# Problems in Binding Phage Tail Assembly Chaperone G

The target is phage tail assembly chaperone G from Bacillaceae, possibly one domain of it.

Target sequence: MIKLTLRNPETGKNNTYTETFVSSRHLREVVEFGTKTEKGELNEVEQLDEMITIVASAFSSENVTYDSILDGLSSNKLNETLDGIMTQILGGSDEDDESGKQKAEHTKSH

Starting binder, a 69-residue minibinder: SEKEEILELIEKAGGALPRLIEKFIEEIKKYIKSGGEDAEKRARKLRLMFRMIVWLFLALPQLIKLFFS

Modelled complex:
Amino acid sequence: MIKLTLRNPETGKNNTYTETFVSSRHLREVVEFGTKTEKGELNEVEQLDEMITIVASAFSSENVTYDSILDGLSSNKLNETLDGIMTQILGGSDEDDESGKQKAEHTKSH
Amino acid sequence: SEKEEILELIEKAGGALPRLIEKFIEEIKKYIKSGGEDAEKRARKLRLMFRMIVWLFLALPQLIKLFFS
């Protein structure tokens, strides 16, 4: 299950969107994103844009879009929120608190 | 078919992941050799690479699960 809470800038009201199904299309988007990153084809801005696009595509609600994500999340929490959602899309969380320990356990640097 | 698409994704992720790990190790070596020069830029690059390594590692079991579902 994935959750995203967005602030509606016109009302100031928070709306929470959930999804329980991850299709092969969304996994394809993640793999393609990783391939582009590996080849060095994306700068930091392009990586952020791709991540926002993938997150938006994972939600069936038409209210979750590229623009609504940018408008509904504060700039200082955008990356953290998107990272958390992507980890949930990929099934990396089992009721543990969102943290960096999952990435440290899988791919420690040498 | 749907299964063939999933298999293609498994192959792409399985190929990209080792290459990205190799590049990550090389970037760590550059970070150490730099002696602190451009440390913030190098650290950002390392964090982004690590993020993708983690995400590819998480994607593979999901693709395998989907392939057998």
């Amino acid at each position: 299950m994935i959750k995203l809470t967005l602030r509606n800038p016109e009302t100031g009201k928070n709306n929470t969107y959930t999804e329980t199904f991850v299709s092969s299309r969304h996994l394809r988007e993640v793999v393609e994103f990783g391939t582009k990153t590996e080849k060095g084809e994306l700068n930091e801005v392009e990586q952020l844009d791709e991540m926002i696009t993938i997150v938006a595509s994972a939600f069936s609600s038409e209210n979750v879009t590229y623009d609504s994500i940018l408008d509904g999340l504060s700039s200082n929490k955008l990356n953290e929120t998107l990272d958390g959602i992507m980890t949930q899309i990929l099934g990396g969380s089992d009721e543990d608190d969102e943290s960096g320990k999952q990435k440290a356990e899988h791919t420690k640097s040498h | 078919s749907e299964k063939e698409e999933i298999l293609e994704l498994i192959e792409k992720a399985g190929g990209a992941l080792p290459r990205l790990i190799e590049k990550f190790i090389e970037e760590i070596k550059k970070y150490i050799k730099s002696g602190g020069e451009d440390a913030e830029k190098r650290a950002r690059k390392l964090r982004l690479m690590f993020r993708m390594i983690v995400w590819l590692f998480l994607a593979l079991p999901q693709l395998i699960k989907l392939f057998f579902s």

Every structure and outcome below is computed, not measured, so experiments could show something different.

## The L9 edge and the position 55 pocket

### Trial 1

Problem. In the starting binder, helix 1 residue L9 rests against the target's R28 and V31, while helix 2 residue V54 has no steady target contact. What happens with L9I and V54P together?

Solution. The variant ranks far lower, and the starting design remains the incumbent. Neither new side chain gets a reliable modelled position, so contacts cannot explain the drop. Proline tends to disrupt helices, which may be the cause, but the trial does not separate the two mutations.

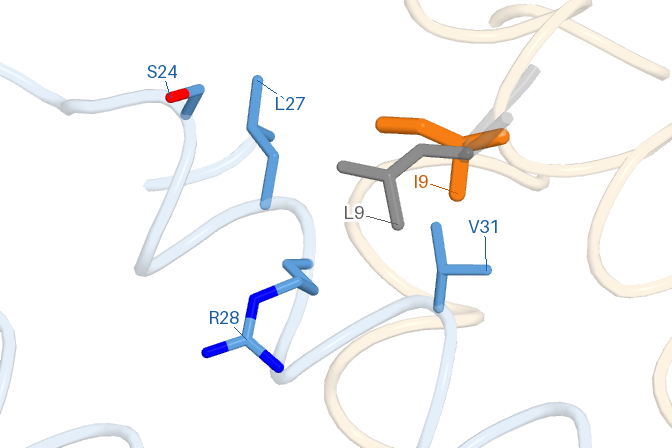
L9I, laid onto the earlier design's pose, with target residues S24, L27, R28 and V31; the old side chain is gray, the new one orange and the target blue. Only one of the repeated predictions is pictured each time, with dashes for its possible hydrogen bonds; the text goes by what most predictions agree on, which may be fewer bonds.

### Trial 2

Problem. Binder residue W55, on helix 2, packs against the target's F33, M51, D83, M86 and L90. How does W55Y compare?

Solution. Predicted affinity increases, and Y55 is carried forward in the new incumbent. The tyrosine keeps F33, M86 and L90, gives up M51, and forms a hydrogen bond with D83. A plausible reading is that a smaller aromatic ring with a polar hydroxyl suits a pocket that is greasy but has an acid beside it.

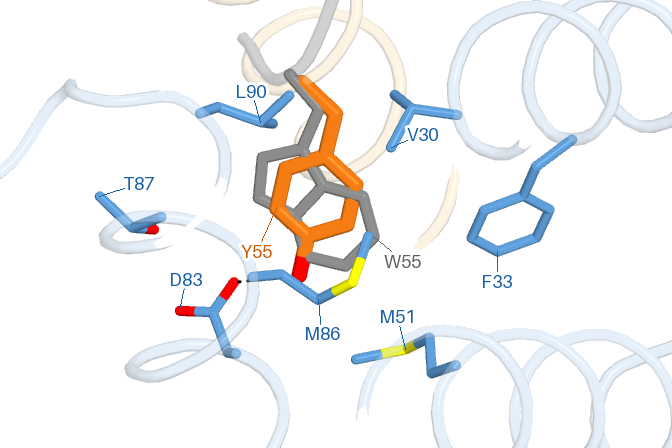
W55Y with target residues V30, F33, M51, D83, M86, T87 and L90.

### Trial 3

Problem. Two helix 1 residues of the binder change: L9T, beside the target's R28 and V31, and R19F, where the arginine packs on E38 and forms a salt bridge with it. Does the pair help?

Solution. It does not: the modelled interaction gets much weaker, and the incumbent stays. T9 still touches R28 and V31, and F19 still packs on E38, but the salt bridge is gone. Losing a positive charge beside an acid is the likelier reason, though L9T may contribute. A new contact from L56 to V31 does not make up for it.

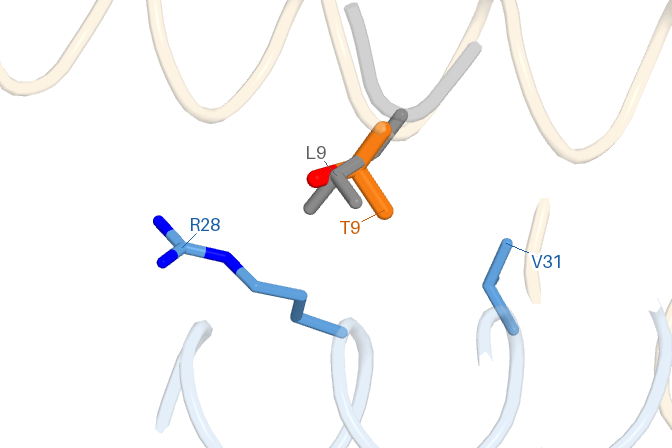
L9T with target residues R28 and V31.

## The far half of helix 2 and the helix 1 seam

### Trial 4

Problem. On helix 2 of the binder, L56 packs on the target's G34 and Q62 packs on L27. What do L56V and Q62I do as a pair?

Solution. The variant ranks far lower, so both mutations are dropped. The model settles on no dependable placement for either residue. The contacts therefore give no explanation, and the loss cannot be assigned to one mutation.

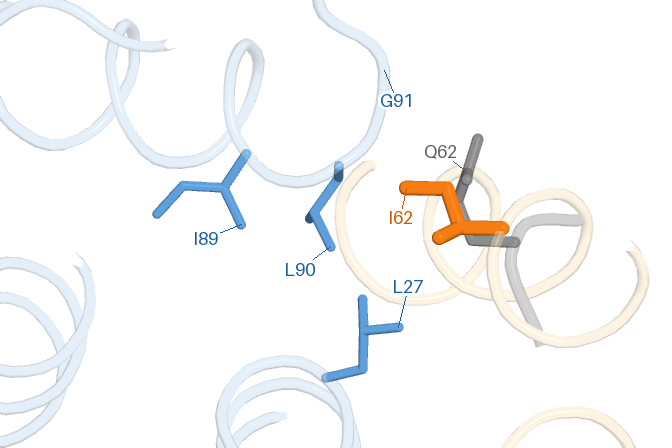
Q62I with target residues L27, I89, L90 and G91.

### Trial 5

Problem. A16 is a small helix 1 residue of the binder, packed on the target's E38. What is the effect of A16D?

Solution. Predicted affinity decreases sharply, and the incumbent keeps A16. D16 has no trustworthy modelled position, so its contacts are unknown. Still, the mutation brings a negative charge toward an acidic residue, and repulsion is a reasonable inference.

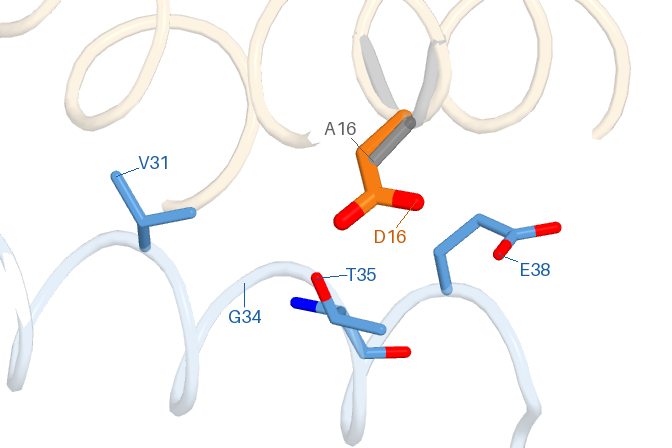
A16D, laid onto the earlier design's pose, with target residues V31, G34, T35 and E38.

### Trial 6

Problem. Near the end of helix 2, the binder's L63 packs on the target's L27. How does L63H fare?

Solution. The modelled interaction gets far weaker, and L63 stays. The model cannot place H63 with confidence. Exchanging a greasy side chain for a more polar one beside a leucine probably costs packing, but no new contacts are available to confirm this.

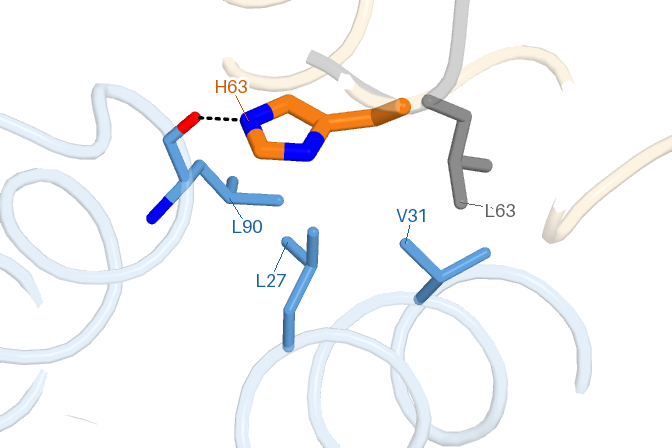
L63H with target residues L27, V31 and L90.

### Trial 7

Problem. The incumbent's Y55 packs on the target's F33, M86 and L90 and hydrogen-bonds with D83. Y55F removes only the hydroxyl. How much does that matter?

Solution. Very little: the two designs rank about level, and the incumbent stays. F55 loses the hydrogen bond but keeps the three packing contacts and adds M51, while L58 gains T87. The extra packing may offset the lost polar contact.

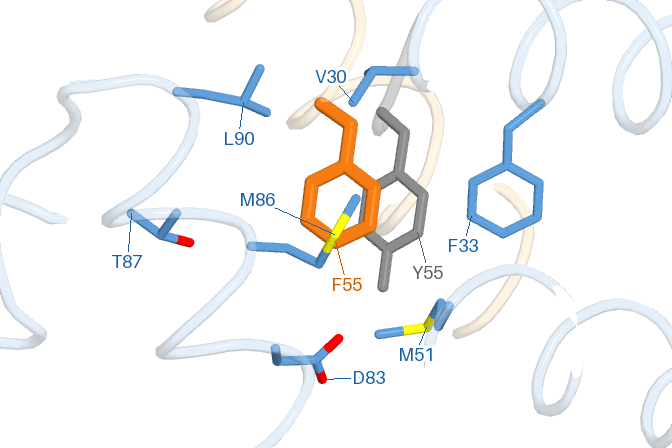
Y55F with target residues V30, F33, M51, D83, M86, T87 and L90.

## Around E44, D83 and E38

### Trial 8

Problem. Two helix 2 positions of the binder change: L48F, where leucine packs on the target's E44 and Q47, and Y55E, which replaces the ring beside F33, M86, L90 and D83. What is the combined effect?

Solution. Predicted affinity falls heavily, and neither mutation is kept. F48 reaches F33, T37, Q47 and M51, but E55 retains only M86 and gains a hydrogen bond to the backbone of T87. Elsewhere, M52 loses G34 and R51 loses its hydrogen bond with N79. Placing an acid where an aromatic ring sat, near acidic D83, is the likelier fault, though the trial does not isolate it.

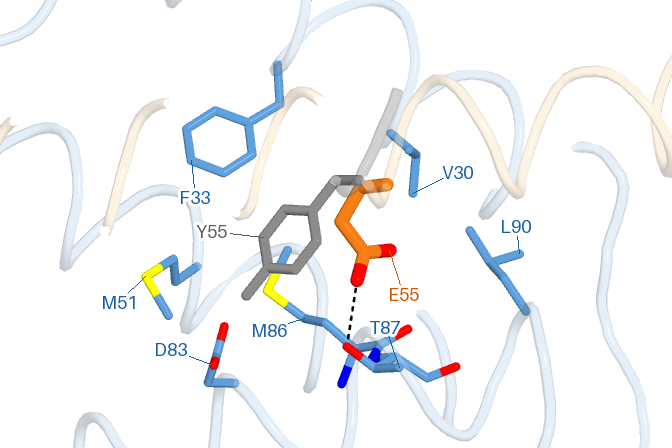
Y55E with target residues V30, F33, M51, D83, M86, T87 and L90.

### Trial 9

Problem. The binder's R19 both packs on the target's E38 and pairs with its charge. What does R19Y do on its own?

Solution. The variant ranks far lower, and R19 stays. Y19 still packs on E38, but the salt bridge disappears, and neighbouring K23 also loses its salt bridge with E38 and its hydrogen bond to the E38 backbone. Contact with E38 seems insufficient without the positive charge.

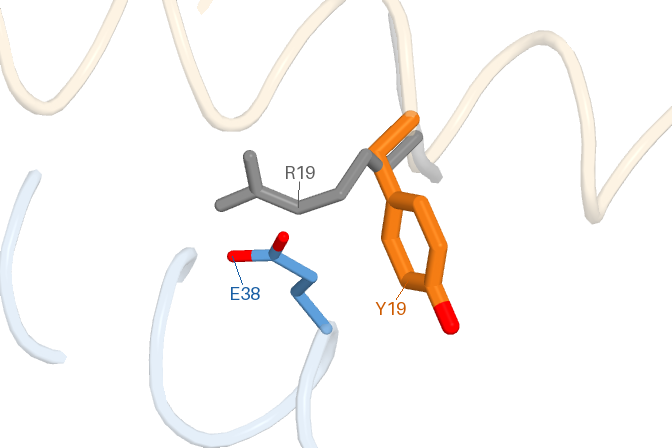
R19Y with target residue E38.

### Trial 10

Problem. The binder's L56 packs on the target's G34 from helix 2. What does the larger, aromatic side chain of L56F change?

Solution. Predicted affinity is essentially unchanged, so the incumbent is retained. F56 still packs on G34. L58 gains T87, while L48 loses Q47 and R51 loses its hydrogen bond with N79. One inference is that this spot tolerates a larger greasy side chain without rewarding it.

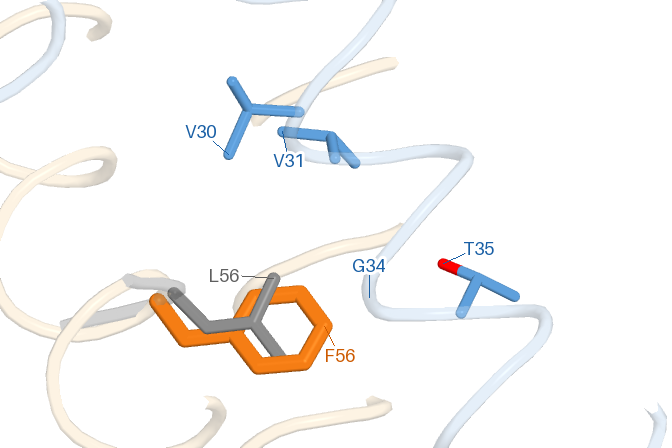
L56F with target residues V30, V31, G34 and T35.

### Trial 11

Problem. A16V enlarges a helix 1 residue of the binder that packs on the target's E38, and L48F enlarges a helix 2 residue that packs on E44 and Q47. What does the pair do?

Solution. The modelled interaction gets stronger, and V16 and F48 are both carried forward in the new incumbent. V16 keeps E38 and adds T35; F48 gives up E44, keeps Q47 and adds F33 and T37. Y55 loses F33, and R51 loses its hydrogen bond with N79. Broader greasy packing may explain the gain, but it belongs to the pair, not to either mutation alone.

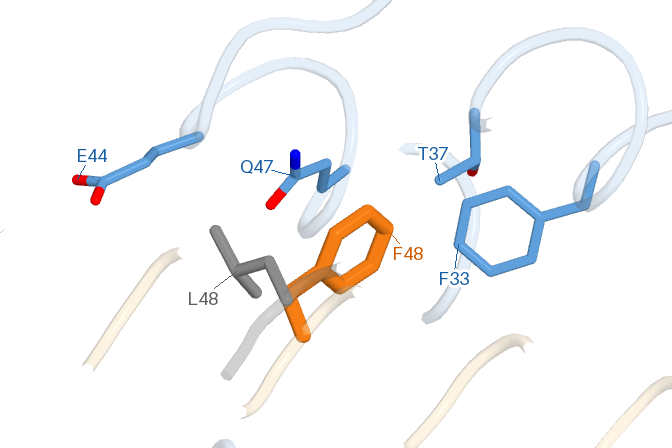
L48F with target residues F33, T37, E44 and Q47.

## Between the contacts and beside them

### Trial 12

Problem. On helix 2 of the binder, R47 has no steady target contact, and A59 lies only lightly against the target's L27, V30 and L90. How do R47V and A59Y perform together?

Solution. The pair ranks far lower, and the incumbent stays. Neither residue has a reliable modelled position. Tyrosine is much larger than alanine and may not fit at position 59, but the role of R47V remains open.

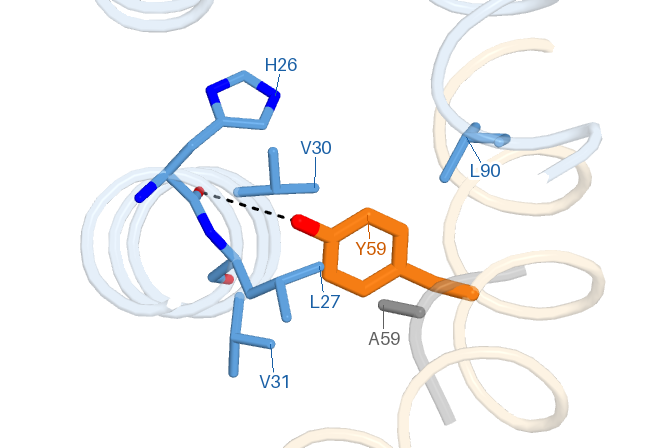
A59Y with target residues H26, L27, V30, V31 and L90.

### Trial 13

Problem. The binder's P18, on helix 1, has no steady contact with the target. Does P18A alter the prediction?

Solution. Hardly at all: the variant ranks about level, and P18 stays. A18 makes no steady contact either, which fits the small effect. V16 gains G34 and R51 gains a hydrogen bond with N79, without a clear benefit.

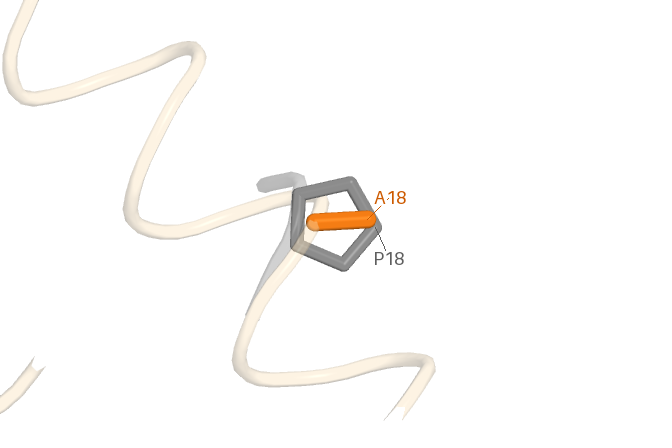
P18A, with no target residue close enough to be drawn.

### Trial 14

Problem. Binder residue R51 packs on the target's M51 and D83, while its neighbour M52 packs on F33, G34 and T37. What follows from R51I and M52Q?

Solution. Predicted affinity drops by a large margin, and both original residues stay. I51 keeps D83 but loses M51; Q52 keeps F33 and T37 but loses G34. New polar contacts, R47 with D83 and Q62 with the L90 backbone, do not compensate. The polarity now looks mismatched, with a greasy side chain beside an acid and a polar one beside F33, though the mutations' shares are unknown.

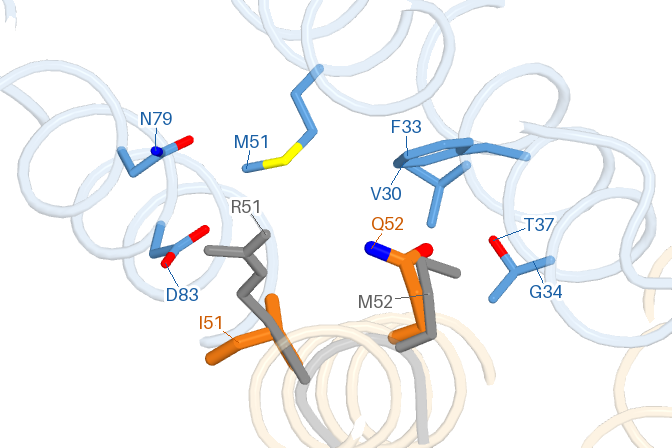
M52Q and R51I with target residues V30, F33, G34, T37, M51, N79 and D83.

### Trial 15

Problem. F24L changes a helix 1 residue of the binder without steady target contact, and L58F changes a helix 2 residue packed on the target's T87 and L90. Where does the pair rank?

Solution. It ranks lower, and the incumbent is kept. L24 still makes no steady contact, while F58 holds L90 but loses T87. The larger ring may fit less well there, though F24L cannot be excluded as a cause.

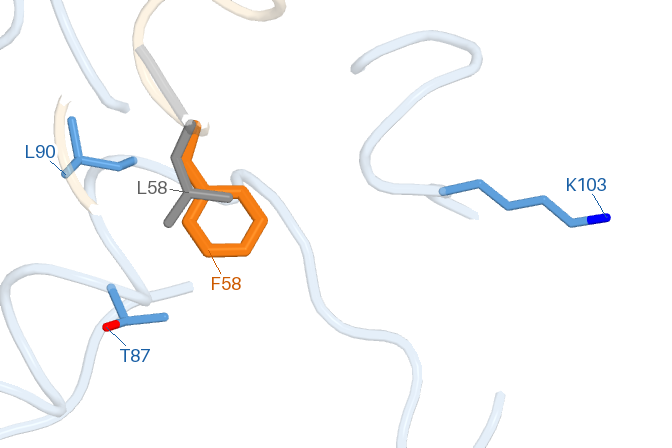
L58F with target residues T87, L90 and K103.

## Back to the E38 corner and the helix 2 face

### Trial 16

Problem. R19A removes the binder side chain that forms a salt bridge with the target's E38, and L56H replaces the leucine on G34. What is the result?

Solution. The modelled interaction gets weaker, so neither mutation is adopted. A19 still packs on E38, but the salt bridges from positions 19 and 23 are both lost. H56 leaves G34 for V30, where it packs and hydrogen-bonds to the backbone. The lost charge pairing probably matters, but L56H could also contribute.

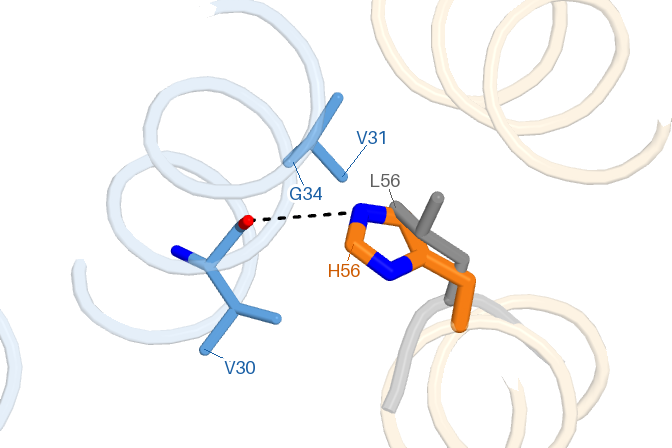
L56H with target residues V30, V31 and G34.

### Trial 17

Problem. F48L restores the starting leucine at a position now packed on the target's F33, T37 and Q47, and R51Q removes a positive charge beside M51 and D83. Does the balance shift?

Solution. Predicted affinity stays about the same, and the incumbent remains. L48 returns to E44 and Q47, while Q51 packs on D83 and hydrogen-bonds with N79 and D83. A polar, uncharged side chain may serve at position 51, although opposing effects within the pair could be hidden.

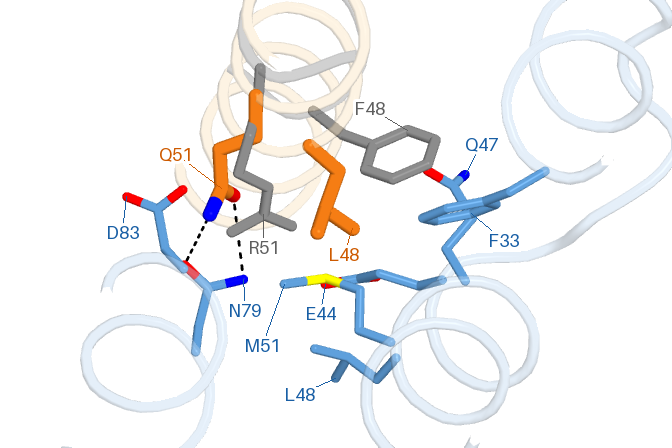
F48L and R51Q with target residues F33, E44, Q47, L48, M51, N79 and D83.

### Trial 18

Problem. The binder's L20 packs on the target's E38 from helix 1. What does L20A cost or gain?

Solution. The variant ranks lower, and L20 stays. A20 makes only slight contact with E38, and a new hydrogen bond between R51 and N79 does not make up the difference. Lost side-chain bulk is the simplest inference.

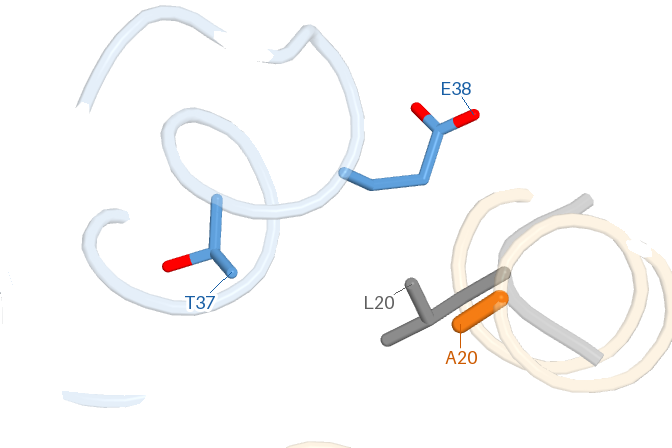
L20A with target residues T37 and E38.

### Trial 19

Problem. R47K and F50A change two helix 2 residues of the binder that have no steady target contact. Does the prediction move?

Solution. It barely changes, and the incumbent stays. K47 and A50 make no steady contact either, consistent with positions that matter little to the modelled interface.

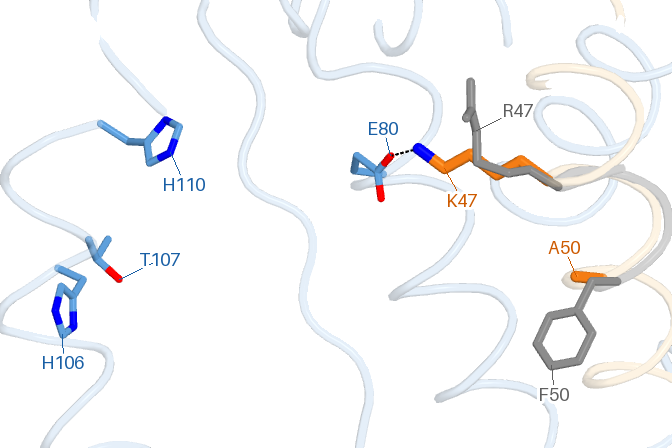
R47K and F50A with target residues E80, H106, T107 and H110.

The best design overall is therefore the trial 11 incumbent, which carries W55Y, A16V and L48F and has a far higher predicted affinity than the start.

Final binder: SEKEEILELIEKAGGVLPRLIEKFIEEIKKYIKSGGEDAEKRARKLRFMFRMIVYLFLALPQLIKLFFS

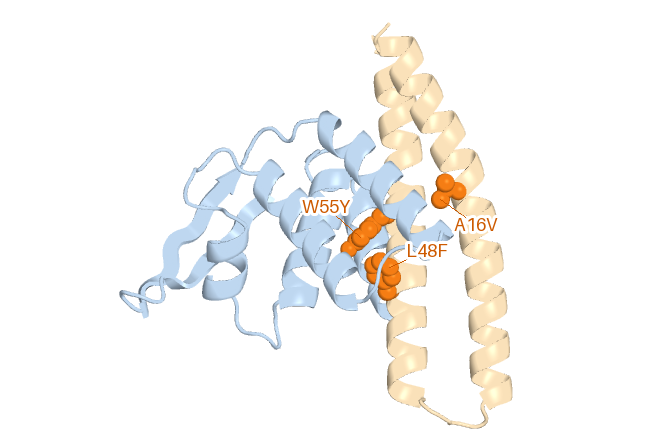
The whole final complex, with the target pale blue, the binder pale orange and the side chains that differ from the start as orange spheres.

## What this target wants from a binder

The predictions favor a positive charge facing the target's E38. R19 provides it, and all three replacements tried there rank lower, though only R19Y is tested alone. K23 pairs with E38 too but is never mutated. Nearby, L20 needs its bulk, and position 16 should avoid a negative charge; valine appears there only in a favorable pair.

Position 55 favors an aromatic ring among F33, M86 and L90. Tyrosine ranks above tryptophan and level with phenylalanine, so the D83 hydrogen bond looks optional. Glutamate is best avoided, with the caveat that it arrives alongside L48F.

Along the rest of helix 2, L63 should stay greasy against L27. Position 56 accepts leucine or phenylalanine, while valine and histidine appear only in losing pairs. Position 48 seems to accept leucine or phenylalanine. Beside D83, position 51 appears to want a side chain capable of polar contact, and M52 and L58 are safest unchanged, but those lessons rest on paired mutations.